Nanobody design against a bacterial RapZ C-terminal domain

The target is a bacterial protein containing a RapZ C-terminal domain. The site is built mostly from loops and mixes basic side chains with exposed aromatic rings.

Target sequence: MAPSPVPDQNAMPETKSLTPATLQINILSFGHKHEPPGKTDLLFDVRFLPNPYYVPELKEKTGLDEAVATHALHHENGRQFLVHLFALLDFLLPEFARSGRNNLTIAVGCTGGQHRSVAVAEEIYRHLAKGKWQVQVVHRDIDR

Starting nanobody: EVQLVESGGGLVQAGGSLRLSCVASGITISNDELAWYRQPPGNERDWVATIDIGYTHYADSVKGRFTVSRDNAKNTLYLQMNSLEPEDTATYYCWDFMTEIWGQGTLVTVSS

The two are predicted to dock like this:
Amino acid sequence: MAPSPVPDQNAMPETKSLTPATLQINILSFGHKHEPPGKTDLLFDVRFLPNPYYVPELKEKTGLDEAVATHALHHENGRQFLVHLFALLDFLLPEFARSGRNNLTIAVGCTGGQHRSVAVAEEIYRHLAKGKWQVQVVHRDIDR
Amino acid sequence: EVQLVESGGGLVQAGGSLRLSCVASGITISNDELAWYRQPPGNERDWVATIDIGYTHYADSVKGRFTVSRDNAKNTLYLQMNSLEPEDTATYYCWDFMTEIWGQGTLVTVSS
């Protein structure tokens, strides 16, 4: 008896994947006092958060510093914002991946682009990295 | 010709109230992040309050007593100061985060 031919159902065409690993997510932090962020798919204005700039010991630090991130986000409004933000992203990103898009840009803006937007962008990065998304973050205005 | 001009300072008894104004000319300050600072005699300039769009934030020392607001039609920032204490004695400055421009200051003296 001749062996049956290898089923062709395992020879999928090399096409777009609908899994999270094929969507590149780019997180951009920026300051509204500087150039607009360019083309973005989602934009979050986080100027409602308290600005660490007005705390002398935090003014010269950035949202990469834990103390700055704590000041900006360790409040009821900050905690609630992240809960809703992550729930929204957890819903939206699979939908965008299913659409066959290859790239998605999430912009986060505050006034100067050094404190709040950096802190929030880092939180988004950590959340999406845990979720097995292909993600990178750029802090456009962190040294400005 | 861009300037911020504070007014409304003066001498007031402890427990009293004052309203400070900061009028902008040569720029439009609508939707700018704006702040009040104060410099007590012989001390550094301290942050007092910030308004950004409709969001306000206050230093702990003034929370509940001071209210920052703005009138975009008059291109003016306000600071309502209630329950004034002698420790509130300072020169008060307005500041625009977007342009980094300071006002000239208005003196507030609170007597006991």
């Amino acid at each position: 008896m001749a062996p049956s031919p290898v089923p062709d159902q395992n020879a999928m065409p090399e096409t777009k994947s609908l899994t999270p690993a094929t969507l590149q997510i780019n997180i951009l932090s920026f300051g509204h006092k500087h150039e607009p962020p360019g083309k973005t798919d989602l934009l979050f204005d986080v100027r409602f958060l308290p600005n660490p700039y007005y705390v002398p010991e935090l003014k010269e630090k950035t949202g990469l510093d834990e103390a700055v991130a704590t000041h900006a986000l360790h409040h009821e409004n900050g905690r609630q914002f992240l809960v809703h933000l992550f729930a929204l992203l957890d819903f939206l990103l699979p939908e965008f991946a299913r659409s066959g898009r290859n790239n998605l840009t999430i912009a986060v803006g505050c006034t100067g682009g050094q404190h709040r937007s950096v802190a929030v962008a880092e939180e988004i990065y950590r959340h999406l990295a845990k979720g097995k998304w292909q993600v990178q973050v750029v802090h456009r205005d962190i040294d400005r | 010709e861009v300037q911020l001009v504070e007014s409304g300072g003066g001498l007031v008894q402890a427990g009293g109230s004052l309203r400070l104004s900061c009028v902008a000319s040569g720029i439009t300050i609508s939707n700018d992040e704006l702040a009040w600072y104060r410099q007590p005699p012989g001390n550094e300039r301290d942050w007092v309050a910030t308004i950004d769009i409709g969001y306000t934030h206050y230093a702990d020392s003034v929370k509940g007593r001071f209210t920052v607001s703005r009138d975009n039609a008059k291109n003016t920032l306000y600071l309502q100061m209630n329950s004034l204490e002698p420790e509130d004695t300072a020169t008060y400055y307005c500041w625009d985060f977007m342009t980094e421009i300071w006002g000239q200051g208005t003196l507030v003296t609170v007597s006991s």

Numbering runs sequentially along each chain, not by an antibody scheme. All structures and binding changes here come from computation, not measurement.

At the start, target Y54 is surrounded by binder E33, A35, Y37, W47, T50 and W95. Binder E33 also hydrogen bonds to target N51, Y54 and T111 and forms a salt bridge with R116. CDR2 lies against target R47, F48 and P50, while CDR3 covers K33, Y53, T111 and G112. Each mutant is made from and compared with the working design, meaning the best so far.

1. In silico, the affinity of M98D+E100Q declines relative to the starting design. In CDR3, D98 still rests against target K33 as the methionine did, but Q100 trades a salt bridge to that lysine for glancing contact, and binder F97 stops packing against it. Neither edit can be blamed individually, and both are dropped.

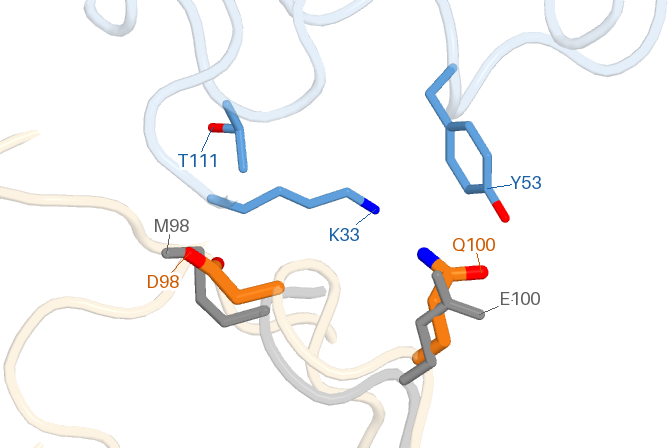
M98D+E100Q beside target K33, Y53 and T111, with old side chains in gray, new ones in orange and target residues in blue. The close-ups each come from a single predicted structure, whose polar contacts are dashed; the description keeps to bonds found in a majority of the models.

2. With S30G in place, the target is predicted to be engaged about as well as before. Neither serine nor glycine makes a lasting target contact from this CDR1 position, which probably explains the indifference. The working design keeps S30.

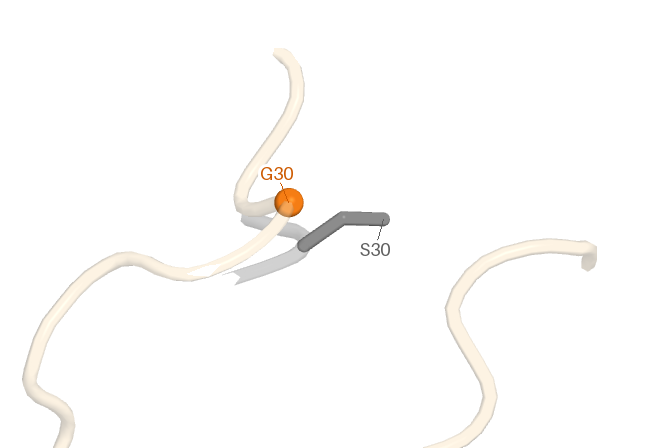
S30G, with no target residue near enough to draw.

3. The modelled interface after Y55P+F97R is plausibly more stable. In CDR2, P55 touches target P50 where the tyrosine touched F48. In CDR3, R97 keeps the packing against target Y53 and T111, but loses the backbone hydrogen bond to K33 and brings positive charge near K33 and R116. Compensation may lie elsewhere: binder D52 gains a salt bridge to target R116, and binder H57 and M98 reach target N51 and H32, respectively. Both edits enter the working design, their separate contributions unknown.

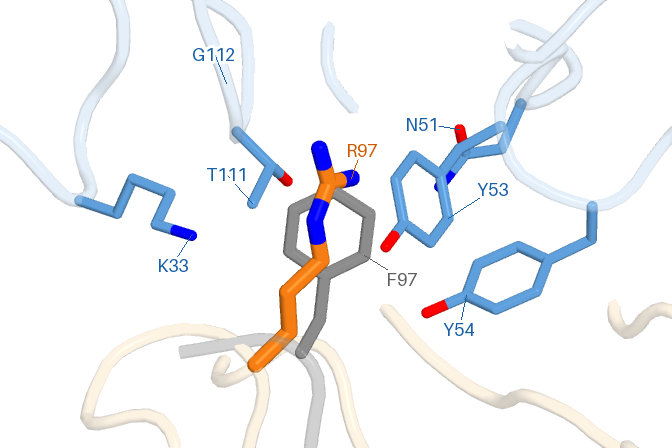
F97R among target K33, Y53, T111 and G112.

4. The T50W mutant loses a great deal of predicted affinity. The CDR2 threonine lies against target Y54, and tryptophan extends that contact to P50 and N51. However, binder D52 loses its salt bridge, and binder P55 and H57 lose their packing. The bulky ring seems to displace its neighbours, so T50 stays.

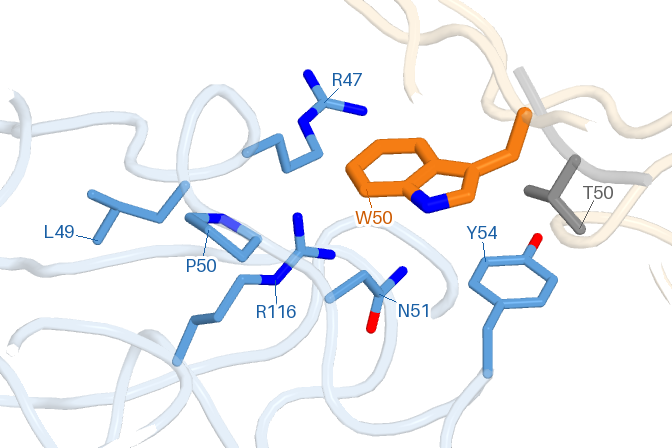
T50W with target P50, N51, Y54 and R116.

5. Computed binding after E100D is tentatively improved. The glutamate packs against target K33 and forms a salt bridge with it, whereas the shorter aspartate has no steady partner. Meanwhile, binder R97 gains a backbone hydrogen bond to that lysine, so the shorter side chain may let CDR3 settle more favorably. D100 is carried forward.

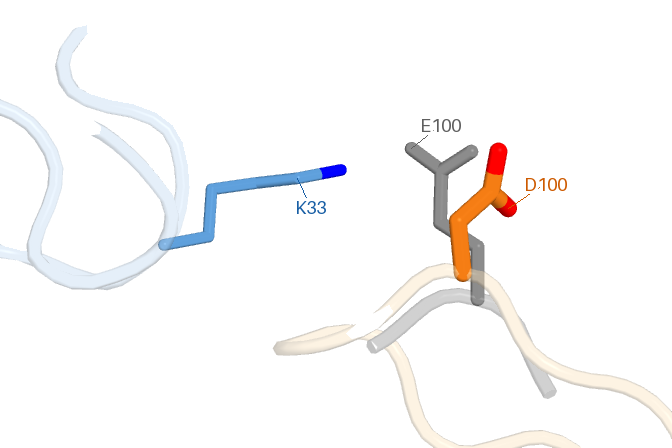
E100D and target K33.

6. H57N+R97F appears detrimental to predicted binding. N57 gives up the histidine's contact with target N51, while F97 keeps the backbone bond to target K33 and removes the close approach of like charges. Binder A35 and W95 gain contact with target Y54, and binder D100 pairs with K33, but binder D52 loses its bonds to target N51 and R116. The CDR2 losses may outweigh the gains, and the pair is discarded.

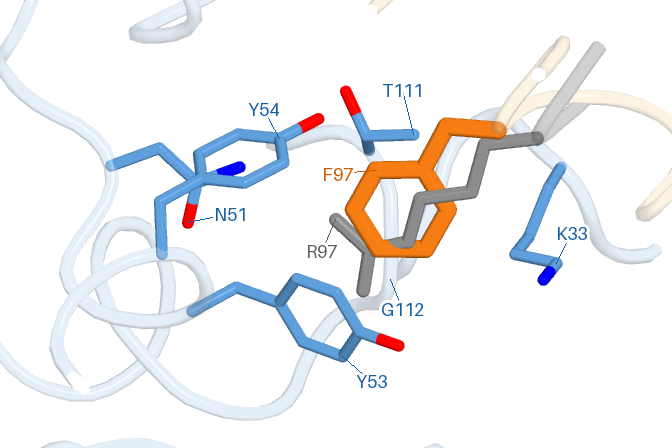
R97F with target K33, Y53 and T111.

7. In silico, R97F+M98D has lower affinity than the working design. F97 lies against target K33, Y53, T111 and G112, but D98 only grazes K33 and T111, where methionine packed against H32 and K33. Binder D52 again loses both polar links. Since both returns to phenylalanine share that loss, position 97 may influence how CDR2 sits. Neither edit is kept.

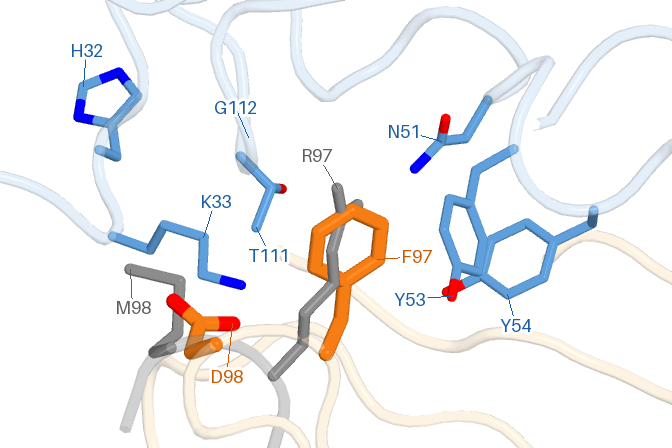
R97F+M98D with target H32, K33, Y53 and T111.

8. With M98D+D100E in place, the target is engaged far worse in the model. E100 recovers its salt bridge to target K33, but D98 again forfeits the methionine's packing, and binder D52 loses its hydrogen bond to target N51. The mutant undoes a favorable edit, and the size of the drop suggests that losing the flexible, nonpolar methionine adds its own cost. M98 and D100 stay.

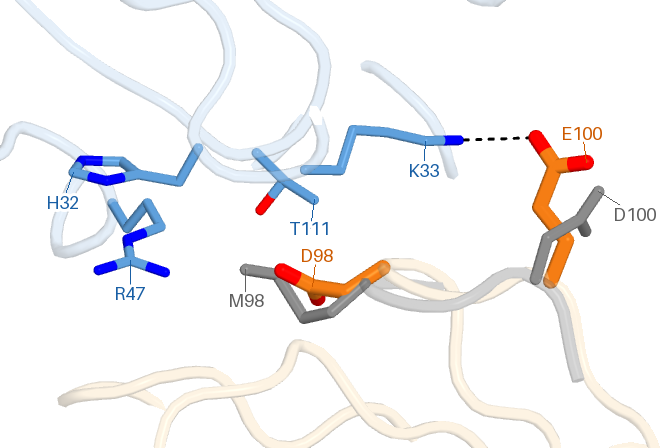
M98D+D100E near target H32, K33 and T111.

9. The predicted interface after I53F+P55L is plausibly less stable. In CDR2, F53 leans on target R47 as isoleucine did, and L55, like proline, only brushes the target around F48. Binder H57 loses contact with target N51, but otherwise the contacts explain little. The working design is unchanged.

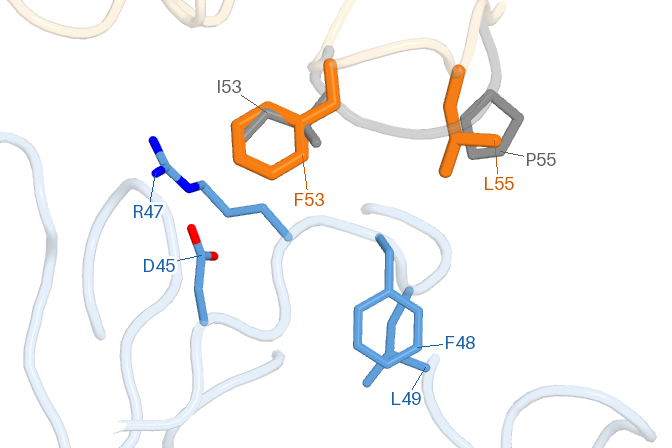
I53F+P55L beside target D45, R47, F48 and L49.

10. The A35M+R97L mutant loses much of its predicted affinity. It cannot be placed on the target with confidence, so its contacts are unknown. Binder A35 sits at the edge of target Y54, where methionine might not fit, and leucine replaces an arginine that lay against target Y53 and T111. Either could be responsible, and neither is retained.

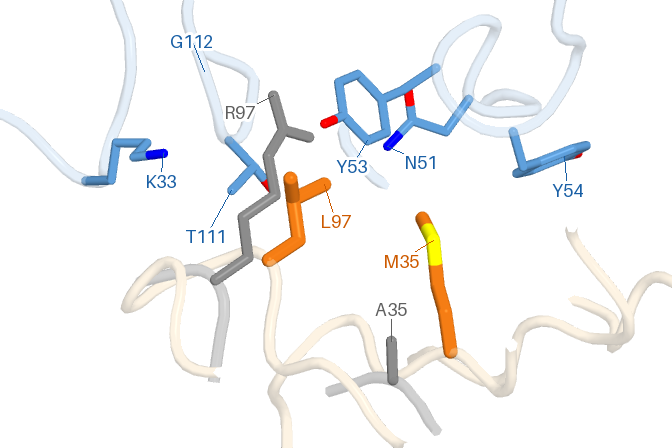
A35M+R97L with target K33, Y53, Y54 and T111.

11. Computed binding after I53K+W95F is sharply, if tentatively, reduced. Beforehand, binder I53 contacts target R47 and binder W95 contacts target Y53; afterwards, no reliable pose emerges. A lysine beside R47 could be repelled, although this pair alone cannot separate that from the smaller ring at 95. The mutant is set aside.

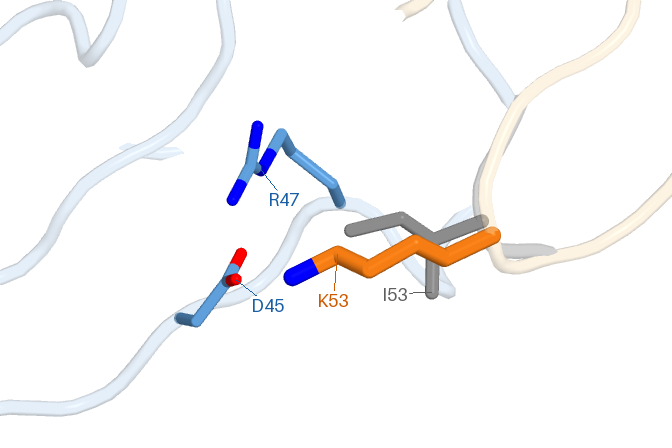
I53K, laid onto the earlier design's pose, with target D45 and R47.

12. T50N+D52G appears highly detrimental to modelled binding. The binder's placement becomes uncertain, leaving only the old contacts to reason from. Glycine removes the carboxylate that bonded to target N51 and R116 and may loosen CDR2, while asparagine puts a more polar group where threonine met target Y54. Both edits are dropped.

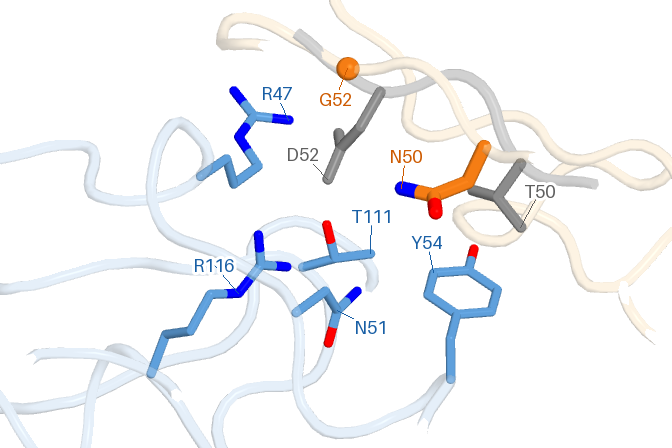
T50N+D52G with target N51, Y54 and R116.

13. In silico, the affinity of D52E+R97I falls far below that of the working design. E52 preserves the bonds to target N51 and R116, but I97 loses the backbone bond to K33 and scarcely reaches the target. The pose shifts, and binder E33 loses its N51 hydrogen bond, Y54 packing and R116 salt bridge. Disturbing that network is a likely cost, whichever edit causes it, and neither is kept.

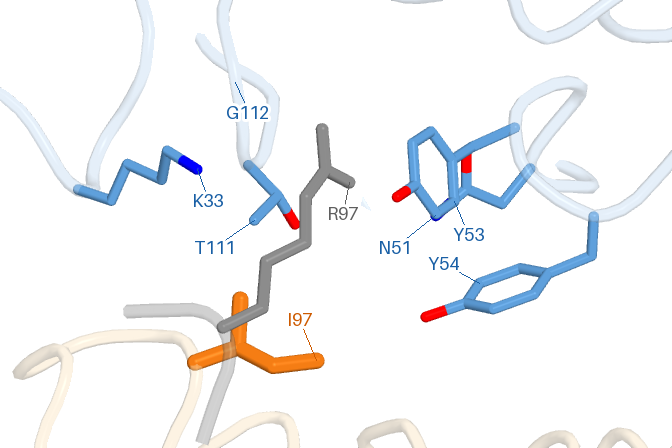
R97I with target K33, Y53, Y54 and T111.

14. With T50S+I53L in place, predicted engagement is about equal to that of the working design. S50 still meets target Y54 and L53 still meets target R47, while binder A35 and P55 pick up contacts with Y54 and F48. These conservative edits seem to preserve the local chemistry, but bring no clear advantage and are not adopted.

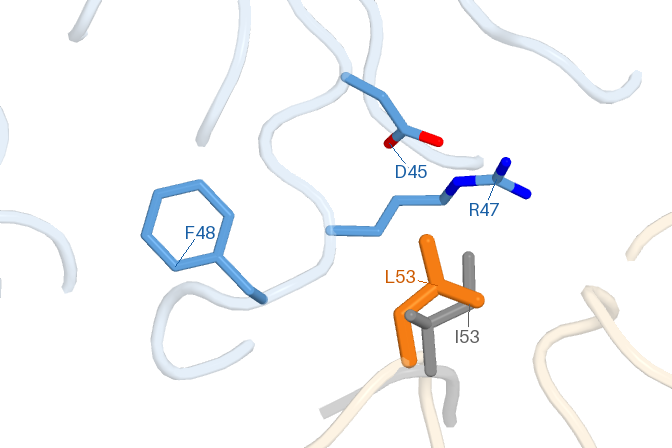
I53L beside target D45, R47 and F48.

15. The modelled interface after E33F+M98Q is plausibly far less stable. No trustworthy pose is found. Phenylalanine cannot reproduce the hydrogen bonds and salt bridge of E33 in CDR1, making it the natural suspect, but glutamine also replaces the methionine that lay against target H32 and K33. The working design keeps both original residues.

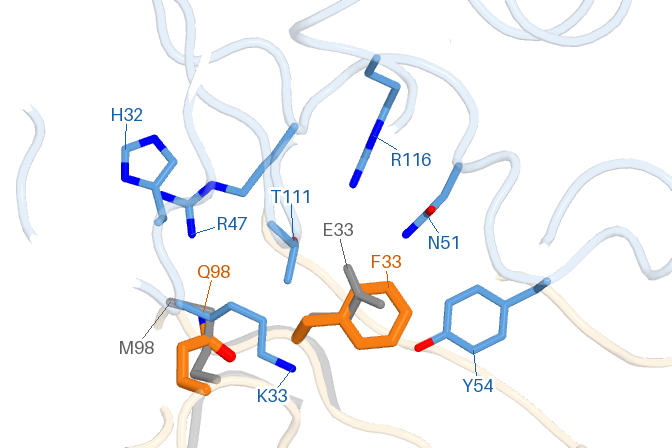
E33F+M98Q, laid onto the earlier design's pose, with target H32, K33, N51, Y54, T111 and R116.

16. H57V+W95F appears beneficial to predicted binding. V57 lets go of target N51, and F95 keeps the tryptophan's contact with target Y53. Binder A35 and Y37 now close against target Y54, and binder R97 exchanges its backbone bond to target K33 for packing. Binder D52 loses its links to target N51 and R116. The smaller side chains may allow a closer fit around the tyrosines, though neither can take sole credit. Both are kept, and the result points toward I53K as the likelier problem in mutant 11.

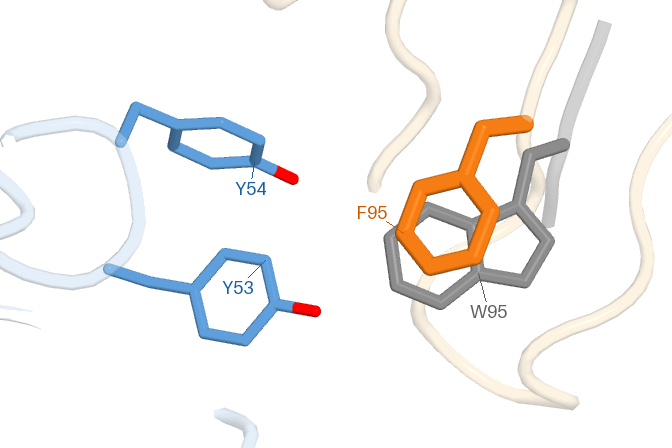
W95F with target Y53 and Y54.

The best design overall carries Y55P+H57V+W95F+F97R+E100D. It is predicted to bind far better than the starting nanobody, with a confidently modelled interface in which binder D100 forms a salt bridge to target K33.

Final sequence: EVQLVESGGGLVQAGGSLRLSCVASGITISNDELAWYRQPPGNERDWVATIDIGPTVYADSVKGRFTVSRDNAKNTLYLQMNSLEPEDTATYYCFDRMTDIWGQGTLVTVSS

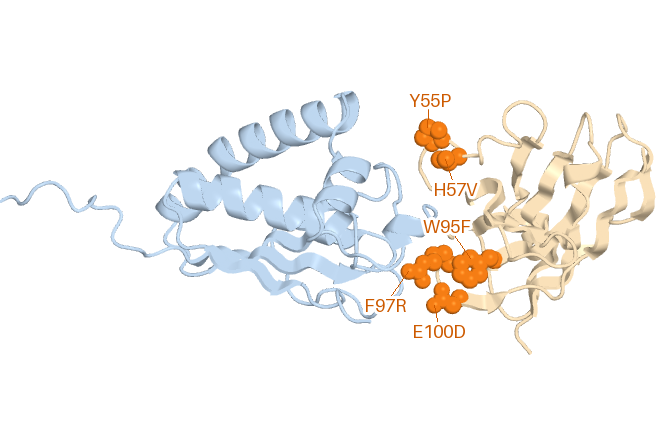
The whole final complex, with the target in pale blue, the binder in pale orange and side chains that differ from the start as orange spheres.

The predictions favor a binder built around target Y54. Glutamate at binder position 33 ties that tyrosine to target N51, T111 and R116, while the binder's aromatic Y37 and W47 and small residues at 35 and 50 enclose the ring. On one side, an aliphatic residue at binder 53 suits target R47. On the other, CDR3 covers target Y53, H32 and K33, and fares best with phenylalanine at 95, arginine at 97, methionine at 98 and aspartate at 100. Of the retained edits, only E100D is tested alone; F95 arrives with V57, and R97 with P55.

The predictions disfavor bulk at binder 50 and, on the evidence of paired edits, lysine at 53, aspartate at 98 and replacement of E33 or R97. Individual salt bridges are a weaker guide, since those from binder positions 52 and 100 each disappear in a mutant with better predicted binding.